The target was an acylphosphatase from Negativicutes.

Target sequence: MKRLFAQAYGRVQGVGFRYFVQSAAKKYGLSGWVKNMSDGSVTMEVQGDAPKLDSLFAEIKKGNVFIKVARIDTKSINIVDGDNGFDIKY

Starting nanobody, numbered sequentially along the chain: QVQLVESGGGLVQAGGSLRLSCAASGRTSSILAMGWFRQAPGKEREFVAVVDFRDGSTDYAHSVKGRFTISRDNAKNTVYLQMNSLKPEDTAVYYCAVAARIRRGSVEGYWGQGTQVTVSS

Co-folded model of the target and the binder:
């Protein structure tokens, strides 16, 4: 169990990226949130089992027809007790 | 493994409206999102709109926000683009796109053949 903060850059706003992350996180049983930033980047916090986190970030880096991630920075942060679900923040 | 069939393009006067539709078929065990891109002559293909097929949340290119509305019909794996207040600069080939989770858990993207939208002044 670990929690990561991440910031993604590239074609990541206006292309459905936040719902892509939310959908993948829910599939892997991960909790946290994702938010668009005013500088055009997207930040997130994601918590769960380490192999599932690896799977999530592999999908993020791959992107899809809508999404092109040029760079993503990650940092380990403290676990949030009782964290449940994965939300899109505004 | 996913086929997309687009319809609804055509010629319309500025200020008019068109409705595009796109149906997905094939191995669509989990569609995550469907949406639209467009490409004008000599320009790069650009994002227009997308809808999340699980919760219905949407996002739009700033150039179309307030004028275009994307919607979905999950039972038919179909997405619609209602285009109102059309301008000559909306003239482009409109491509449907889908992001779908396939049997091995990977997310794959598929494109339609495109439908021409022409807005005359």
């Amino acid at each position: 169990m670990k929690r990561l903060f991440a910031q993604a850059y590239g074609r990541v706003q206006g292309v459905g990226f936040r719902y892509f992350v939310q959908s993948a996180a829910k599939k892997y049983g991960l909790s946290g949130w994702v938010k668009n930033m005013s500088d055009g980047s997207v930040t997130m916090e994601v918590q769960g089992d380490a192999p599932k986190l690896d799977s999530l970030f592999a999908e993020i880096k791959k992107g899809n027809v809508f999404i092109k991630v040029a760079r993503i920075d990650t940092k380990s942060i403290n676990i949030v007790d009782g964290d449940n679900g994965f939300d899109i923040k505004y | 493994q996913v086929q997309l069939v687009e319809s609804g393009g055509g010629l319309v006067q500025a200020g008019g409206s068109l409705r595009l539709s796109c149906a997905a078929s094939g191995r669509t065990s989990s569609i995550l999102a469907m949406g639209w891109f467009r490409q004008a002559p000599g320009k790069e293909r650009e994002f227009v709109a997308v809808v999340d097929f699980r919760d219905g949340s949407t996002d739009y290119a700033h150039s179309v926000k307030g004028r275009f509305t994307i919607s979905r019909d999950n039972a038919k794996n179909t997405v619609y683009l209602q285009m109102n207040s059309l301008k000559p600069e909306d003239t482009a080939v409109y491509y449907c796109a889908v992001a779908a989770r396939i049997r091995r858990g990977s997310v794959e993207g598929y494109w339609g053949q495109g439908t021409q939208v022409t807005v005359s002044s």

Every structure and binding outcome described here was predicted by computation, not measured.

## Design 1: M34Y + A97H + R101E

In the binder, A97 of CDR3 packed against target F66, M34 of CDR1 grazed it, and R101 of CDR3 had no steady partner. The design was a poorer predicted binder than the starting baseline. It gave no reliable pose, so the cause was uncertain, though histidine may have crowded F66.

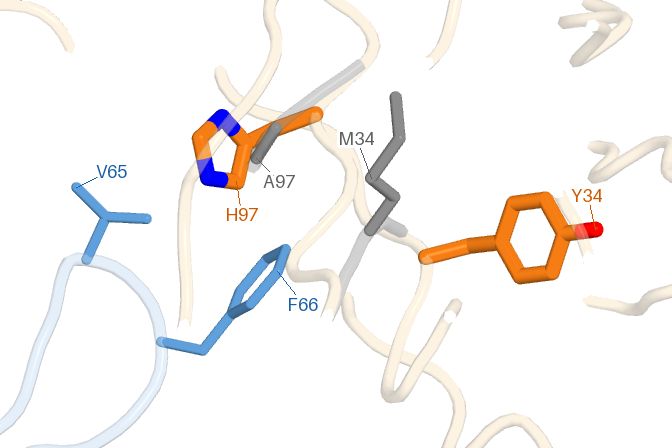
A97H and M34Y near target V65 and F66, with old side chains gray, new ones orange and target residues blue. Each close-up shows one of several predicted models, with close polar atoms joined by dashes; the text goes by what most predictions agree on, which may be fewer bonds.

## Design 2: G35F + D52N

Binder G35 in CDR1 lightly touched target F66, while D52 in CDR2 lay against target Y19. Predicted binding was reduced, and the nanobody could not be placed with confidence. Either the added ring or the lost charge could have been responsible.

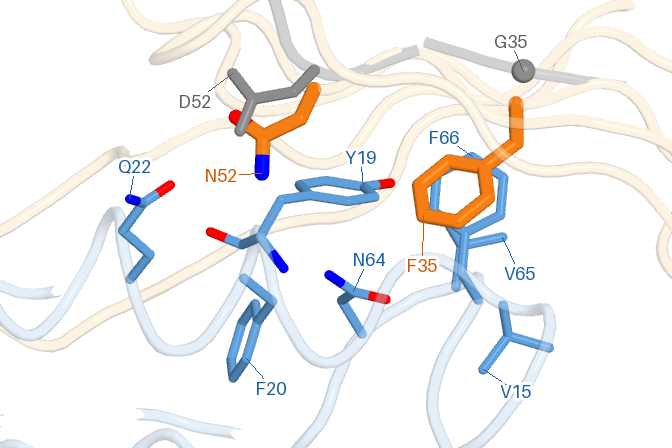
D52N and G35F laid onto the earlier pose, near target Y19 and F66.

## Design 3: D52F + A97T

These mutations replaced the binder's contacts with target Y19 and F66, respectively. The pair was predicted to be damaging, and no dependable complex emerged. Phenylalanine can pack well against tyrosine, but both new side chains needed more room than the old ones.

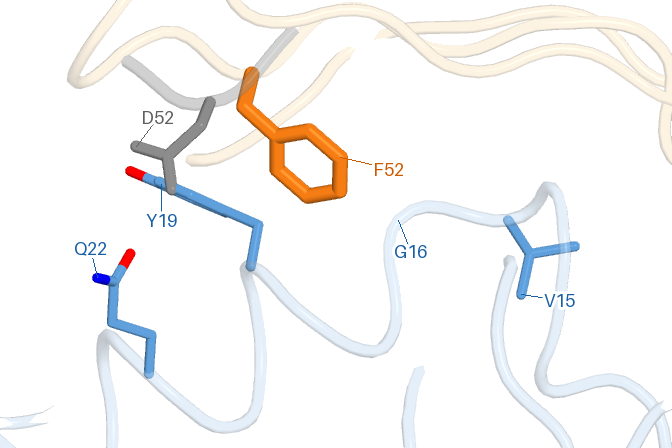
D52F near target V15, G16 and Y19.

## Design 4: G35K + A97S + G105M

Binder G35 and A97 bordered target F66, and G105 in CDR3 brushed target K27 and E59. The result was a predicted loss, with the binding mode unresolved. Lysine and serine may have been too polar for the surroundings of a phenyl ring.

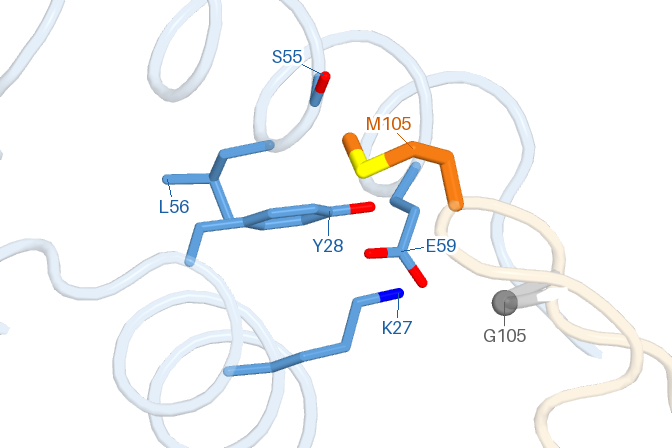
G105M laid onto the earlier pose, near target K27, Y28 and E59.

## Design 5: G35L + R101W + V107E

Binder V107 in CDR3 rested on target N64, G35 only just reached target F66, and R101 made no lasting contact. This design was expected to be a weaker binder and lacked a convincing pose. Aromatic, charged and aliphatic replacements for G35 had now all accompanied losses, suggesting limited space, although none was tested alone.

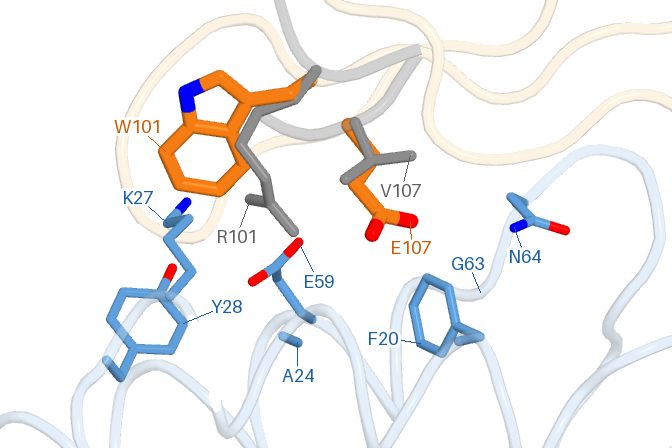
V107E and R101W laid onto the earlier pose, near target F20, K27 and N64.

## Design 6: V50K + A99R + E108Q

Binder V50 in CDR2 packed on target F66, and A99 in CDR3 on target N64 and F66; E108 had no consistent partner. Predicted binding was reduced, again without a trustworthy pose. Long, charged side chains were probably poor substitutes for the compact nonpolar ones around F66.

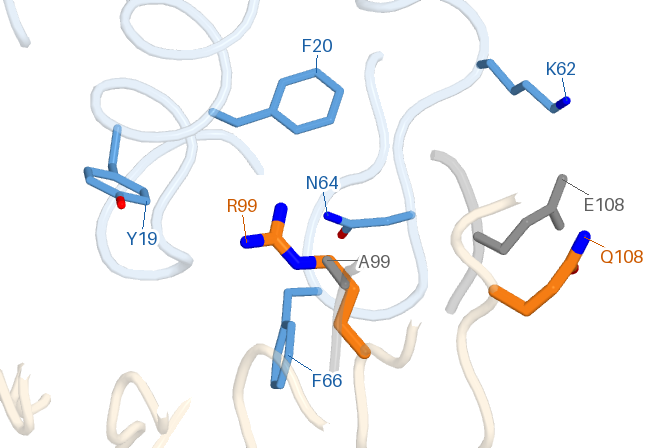
A99R and E108Q near target F20, N64 and F66.

## Design 7: G35Y + D52Y + A99K

The original binder residues met target F66 (G35, faintly), Y19 (D52), and N64 and F66 (A99). The combination was a poorer predicted binder, with no well-defined orientation. Every mutation added bulk, so crowding was plausible. The starting sequence remained the baseline.

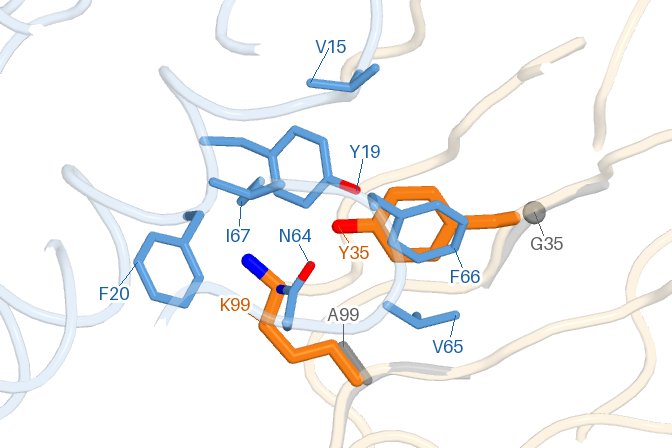
A99K and G35Y laid onto the earlier pose, near target N64, V65 and F66.

## Design 8: D59Y + R101I + G109D

Binder D59 in CDR2 skimmed target G14, V15, G16 and R18. In CDR3, R101 had no steady contact and G109 grazed target V65. The design gave a large predicted gain and became the baseline.

Binder Y59 now packed on target R11, and I101 on S23 in a target helix. D109 lay against target N64 and V65 and hydrogen-bonded to the V65 backbone, while binder L32 gained packing on target F20. Tyrosine offers a flat face to arginine, isoleucine supplies nonpolar surface, and aspartate can accept a backbone hydrogen bond. Each may have helped, apparently by adding contacts without enlarging the residues around F66.

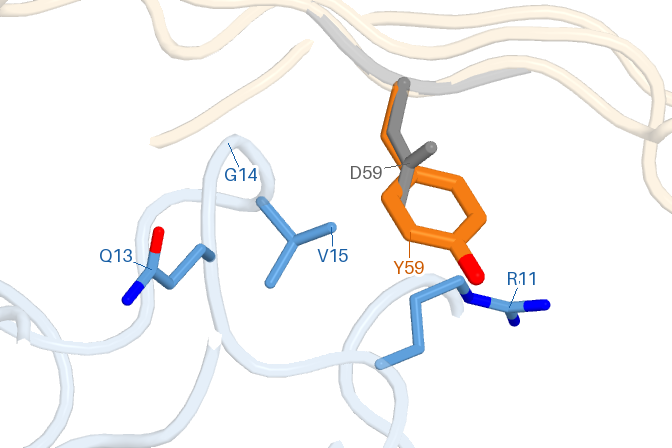
D59Y near target R11, Q13 and G14, with the old binder laid onto the new pose.

## Design 9: T58K + I101A + D109N

Binder T58 in CDR2 brushed target G14, I101 packed on target S23, and D109 held target N64 and V65. The mutations produced a predicted loss. N109 preserved the packing and the hydrogen bond, but K58 and A101 had no steady partners, and binder L32 left target F20. Shortening I101 was a likely cause, though the charge changes could also have mattered.

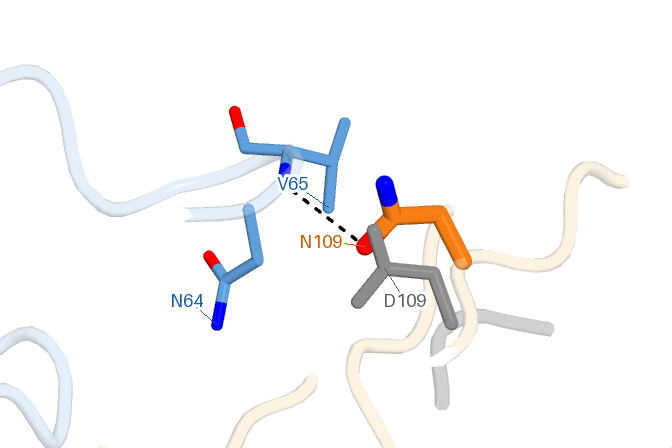
D109N beside target N64 and V65.

## Design 10: R104S + V107T

In this baseline's CDR3, R104 lightly touched target K27 and V107 packed on target F20. Predicted binding was improved, and both mutations were carried forward. S104 and T107 kept the same contacts, and binder framework residue F47 gained packing on target F66. Removing a positive charge near K27 may have eased repulsion, while threonine retained valine's branched shape.

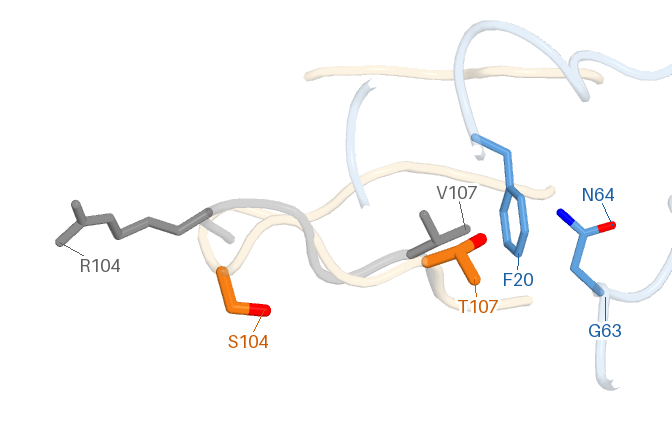
V107T and R104S, with target F20, G63 and N64.

## Design 11: V50I + D55Y

Binder V50 packed on target F66, and D55 in CDR2 formed a salt bridge with target R18. The design was a much poorer predicted binder. I50 reached target V15 as well as F66, and Y55 packed on and hydrogen-bonded to target Y90. However, the salt bridge disappeared, as did the packing of binder D52 on target G14 and of I101 on target S23. The new contacts apparently could not replace these.

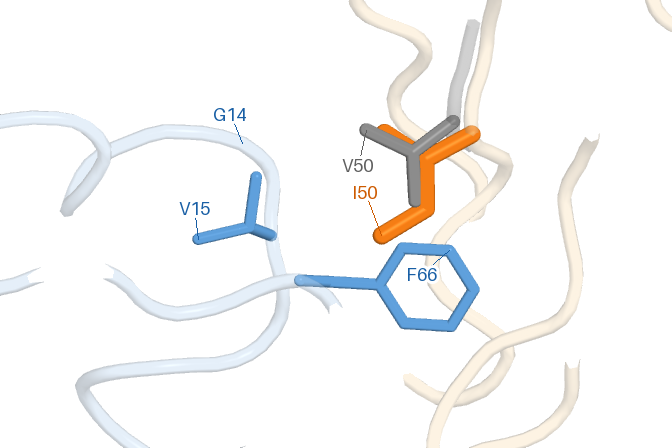
V50I near target G14, V15 and F66.

## Design 12: A33F + D52S

Binder A33 in CDR1 packed on target F66. D52 now lay against target G14 and G16, hydrogen-bonding to the G16 backbone. The pair was predicted to be severely damaging.

F33 touched target G16 and F66, and binder Y59 reached target V15, but S52 had no stable contact. The salt bridge to target R18 and the packing on target F20 and S23 were also lost. Serine was probably too short to hold the glycine-rich loop, and the new ring may have wedged the surfaces apart.

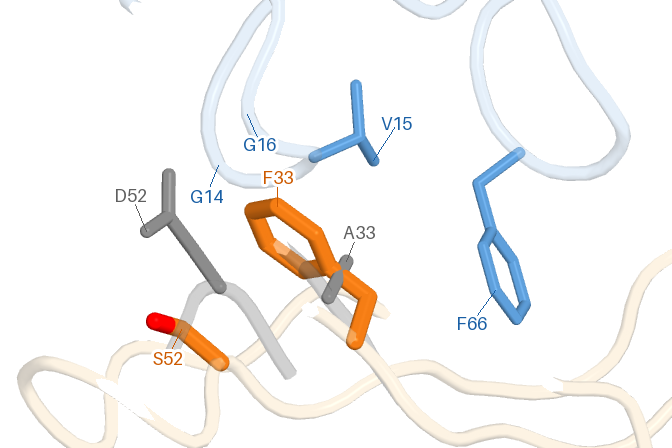
A33F and D52S near target G14, G16 and F66.

## Design 13: V50F + S57R + S106P

Binder V50 contacted target F66, S57 in CDR2 grazed target G14, and S106 in CDR3 hydrogen-bonded to target K27. A large predicted loss followed. The nanobody adopted a different pose, with F50 on target N64, V65 and F66 and with R57 and P106 disengaged. Proline lacked the hydroxyl to pair with K27, and the bulk of F50 may have forced the rearrangement.

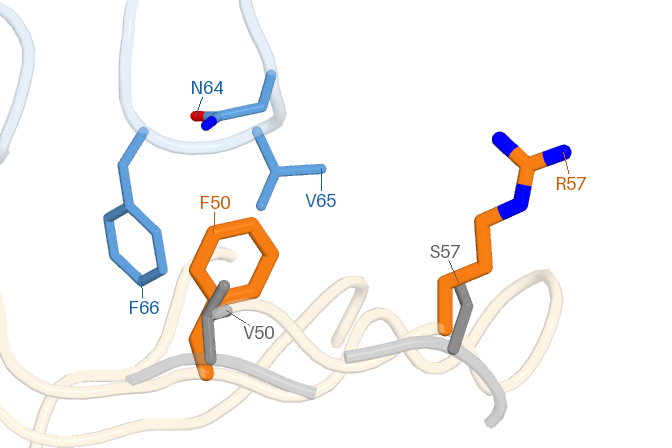
V50F and S57R with target N64, V65 and F66, the old binder laid onto the new pose.

## Design 14: D52E + A99D

Binder D52 held target G14 and G16, while A99 packed on target N64 and F66. This design was expected to be a weaker binder.

E52 kept those contacts, added packing on target V15 and Y19, and formed a salt bridge with target R18. D99 retained its packing and hydrogen-bonded to target N64. Elsewhere, binder Y59 reached target V15, but D109 lost its packing on N64. The richer contacts did not explain the outcome; burying a carboxylate beside F66 may have cost more than they returned.

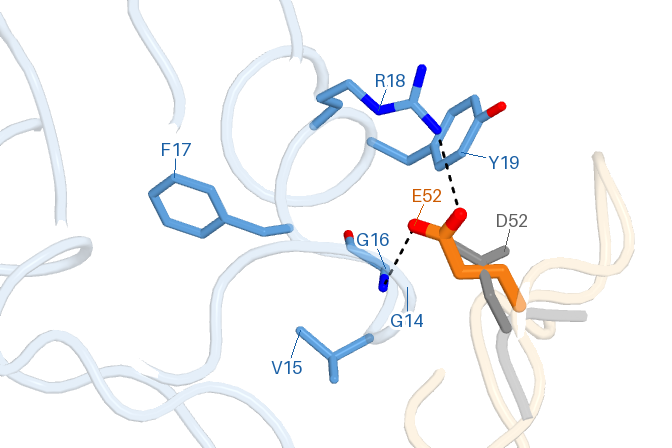
D52E near target G14, G16, R18 and Y19.

## Design 15: Y59F + A97V

Binder Y59 rested on target R11, and A97 on target V65 and F66. Predicted binding was reduced. Both replacements kept their partners, but binder D109 again lost its packing on target N64. Valine may have nudged the target loop, consistent with losses whenever A97 was enlarged, although the missing tyrosine hydroxyl could also have counted.

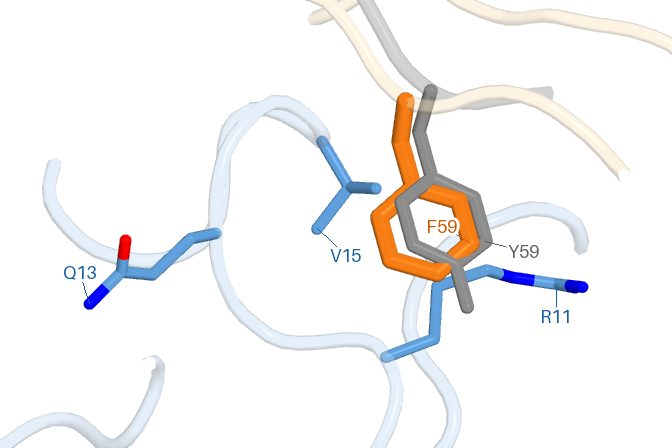
Y59F near target R11, Q13 and V15.

## Design 16: G35S + D52E + T107M

Binder G35 bordered target F66, D52 engaged target G14 and G16, and T107 packed on target F20. The design was a far poorer predicted binder, with no credible pose. Since E52 had been accommodated in design 14, suspicion fell more on the added side chain at position 35 or the long methionine.

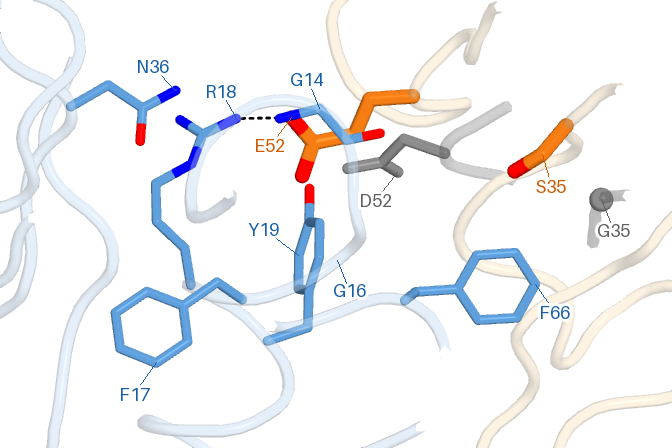
D52E and G35S near target G16, R18 and F66.

## Design 17: A33W + S57L

Binder A33 sat against target F66, and S57 made glancing contact with target G14. Predicted binding was sharply reduced, and the complex could not be modelled reliably. Together with design 12, this suggested that position 33 had no room for an aromatic ring, though leucine may have contributed.

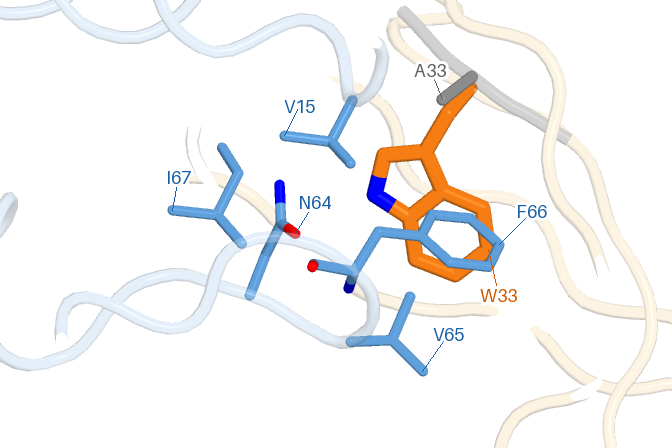
A33W laid onto the earlier pose, near target V15, V65 and F66.

## Design 18: S57G + V98K

Binder S57 brushed target G14, and V98 in CDR3 lightly touched target V65 and F66. The pair was predicted to be advantageous and became the baseline. G57 and K98 made the same marginal contacts, leaving the gain unexplained. Glycine may have let CDR2 turn more easily.

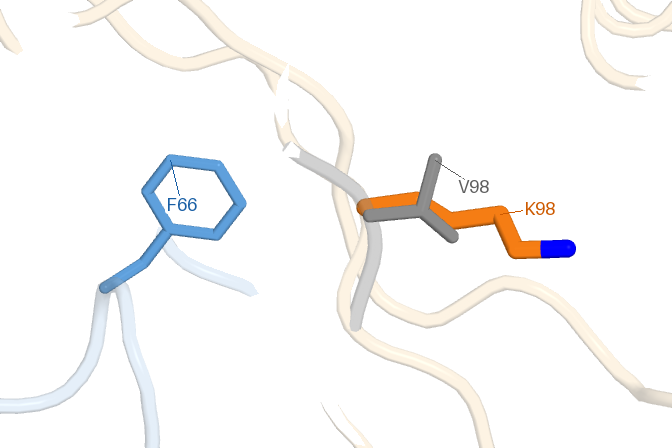
V98K near target F66.

## What the predictions favored

Design 18 was the best overall, a far better predicted binder than the start, with a confidently modelled interface. It carried S57G + D59Y + V98K + R101I + R104S + V107T + G109D.

Final sequence: QVQLVESGGGLVQAGGSLRLSCAASGRTSSILAMGWFRQAPGKEREFVAVVDFRDGGTYYAHSVKGRFTISRDNAKNTVYLQMNSLKPEDTAVYYCAKAAIIRSGSTEDYWGQGTQVTVSS

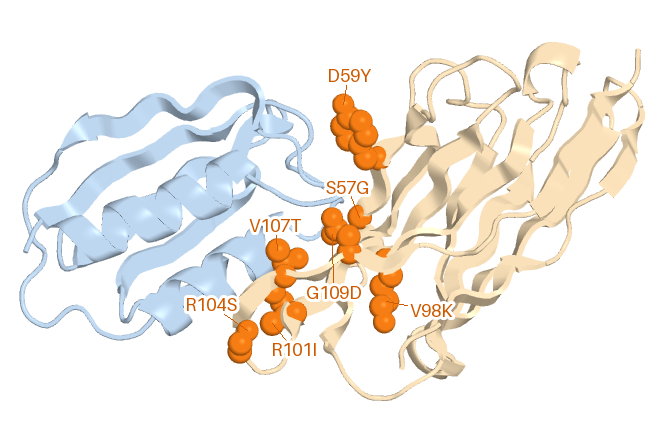
The final complex, with the target pale blue, the binder pale orange and the side chains changed from the start as orange spheres.

The predictions favored a nonpolar cradle for target V65 and F66, built from small binder residues A33, V50, A97 and A99, with G35 alongside and the framework aromatics F37, F47 and W111. At its edge, position 109 suited a short hydrogen-bond acceptor for the target V65 backbone.

On the target's R11 to R18 stretch, they favored binder Y59 against R11, D52 hydrogen-bonded to the G14 and G16 backbone, and an acidic D55 opposite R18. The target helix bearing Y19, F20 and S23 was covered by binder L32, R54, I101 and T107, while the hydroxyl of binder S106 paired with target K27.

Because mutations always came in groups, individual preferences remained inferences. Overall, the predictions argued against adding bulk or buried charge in the cradle around target F66, replacing binder D52, trimming I101, or giving up the polar links to target R18 and K27, even in exchange for new contacts.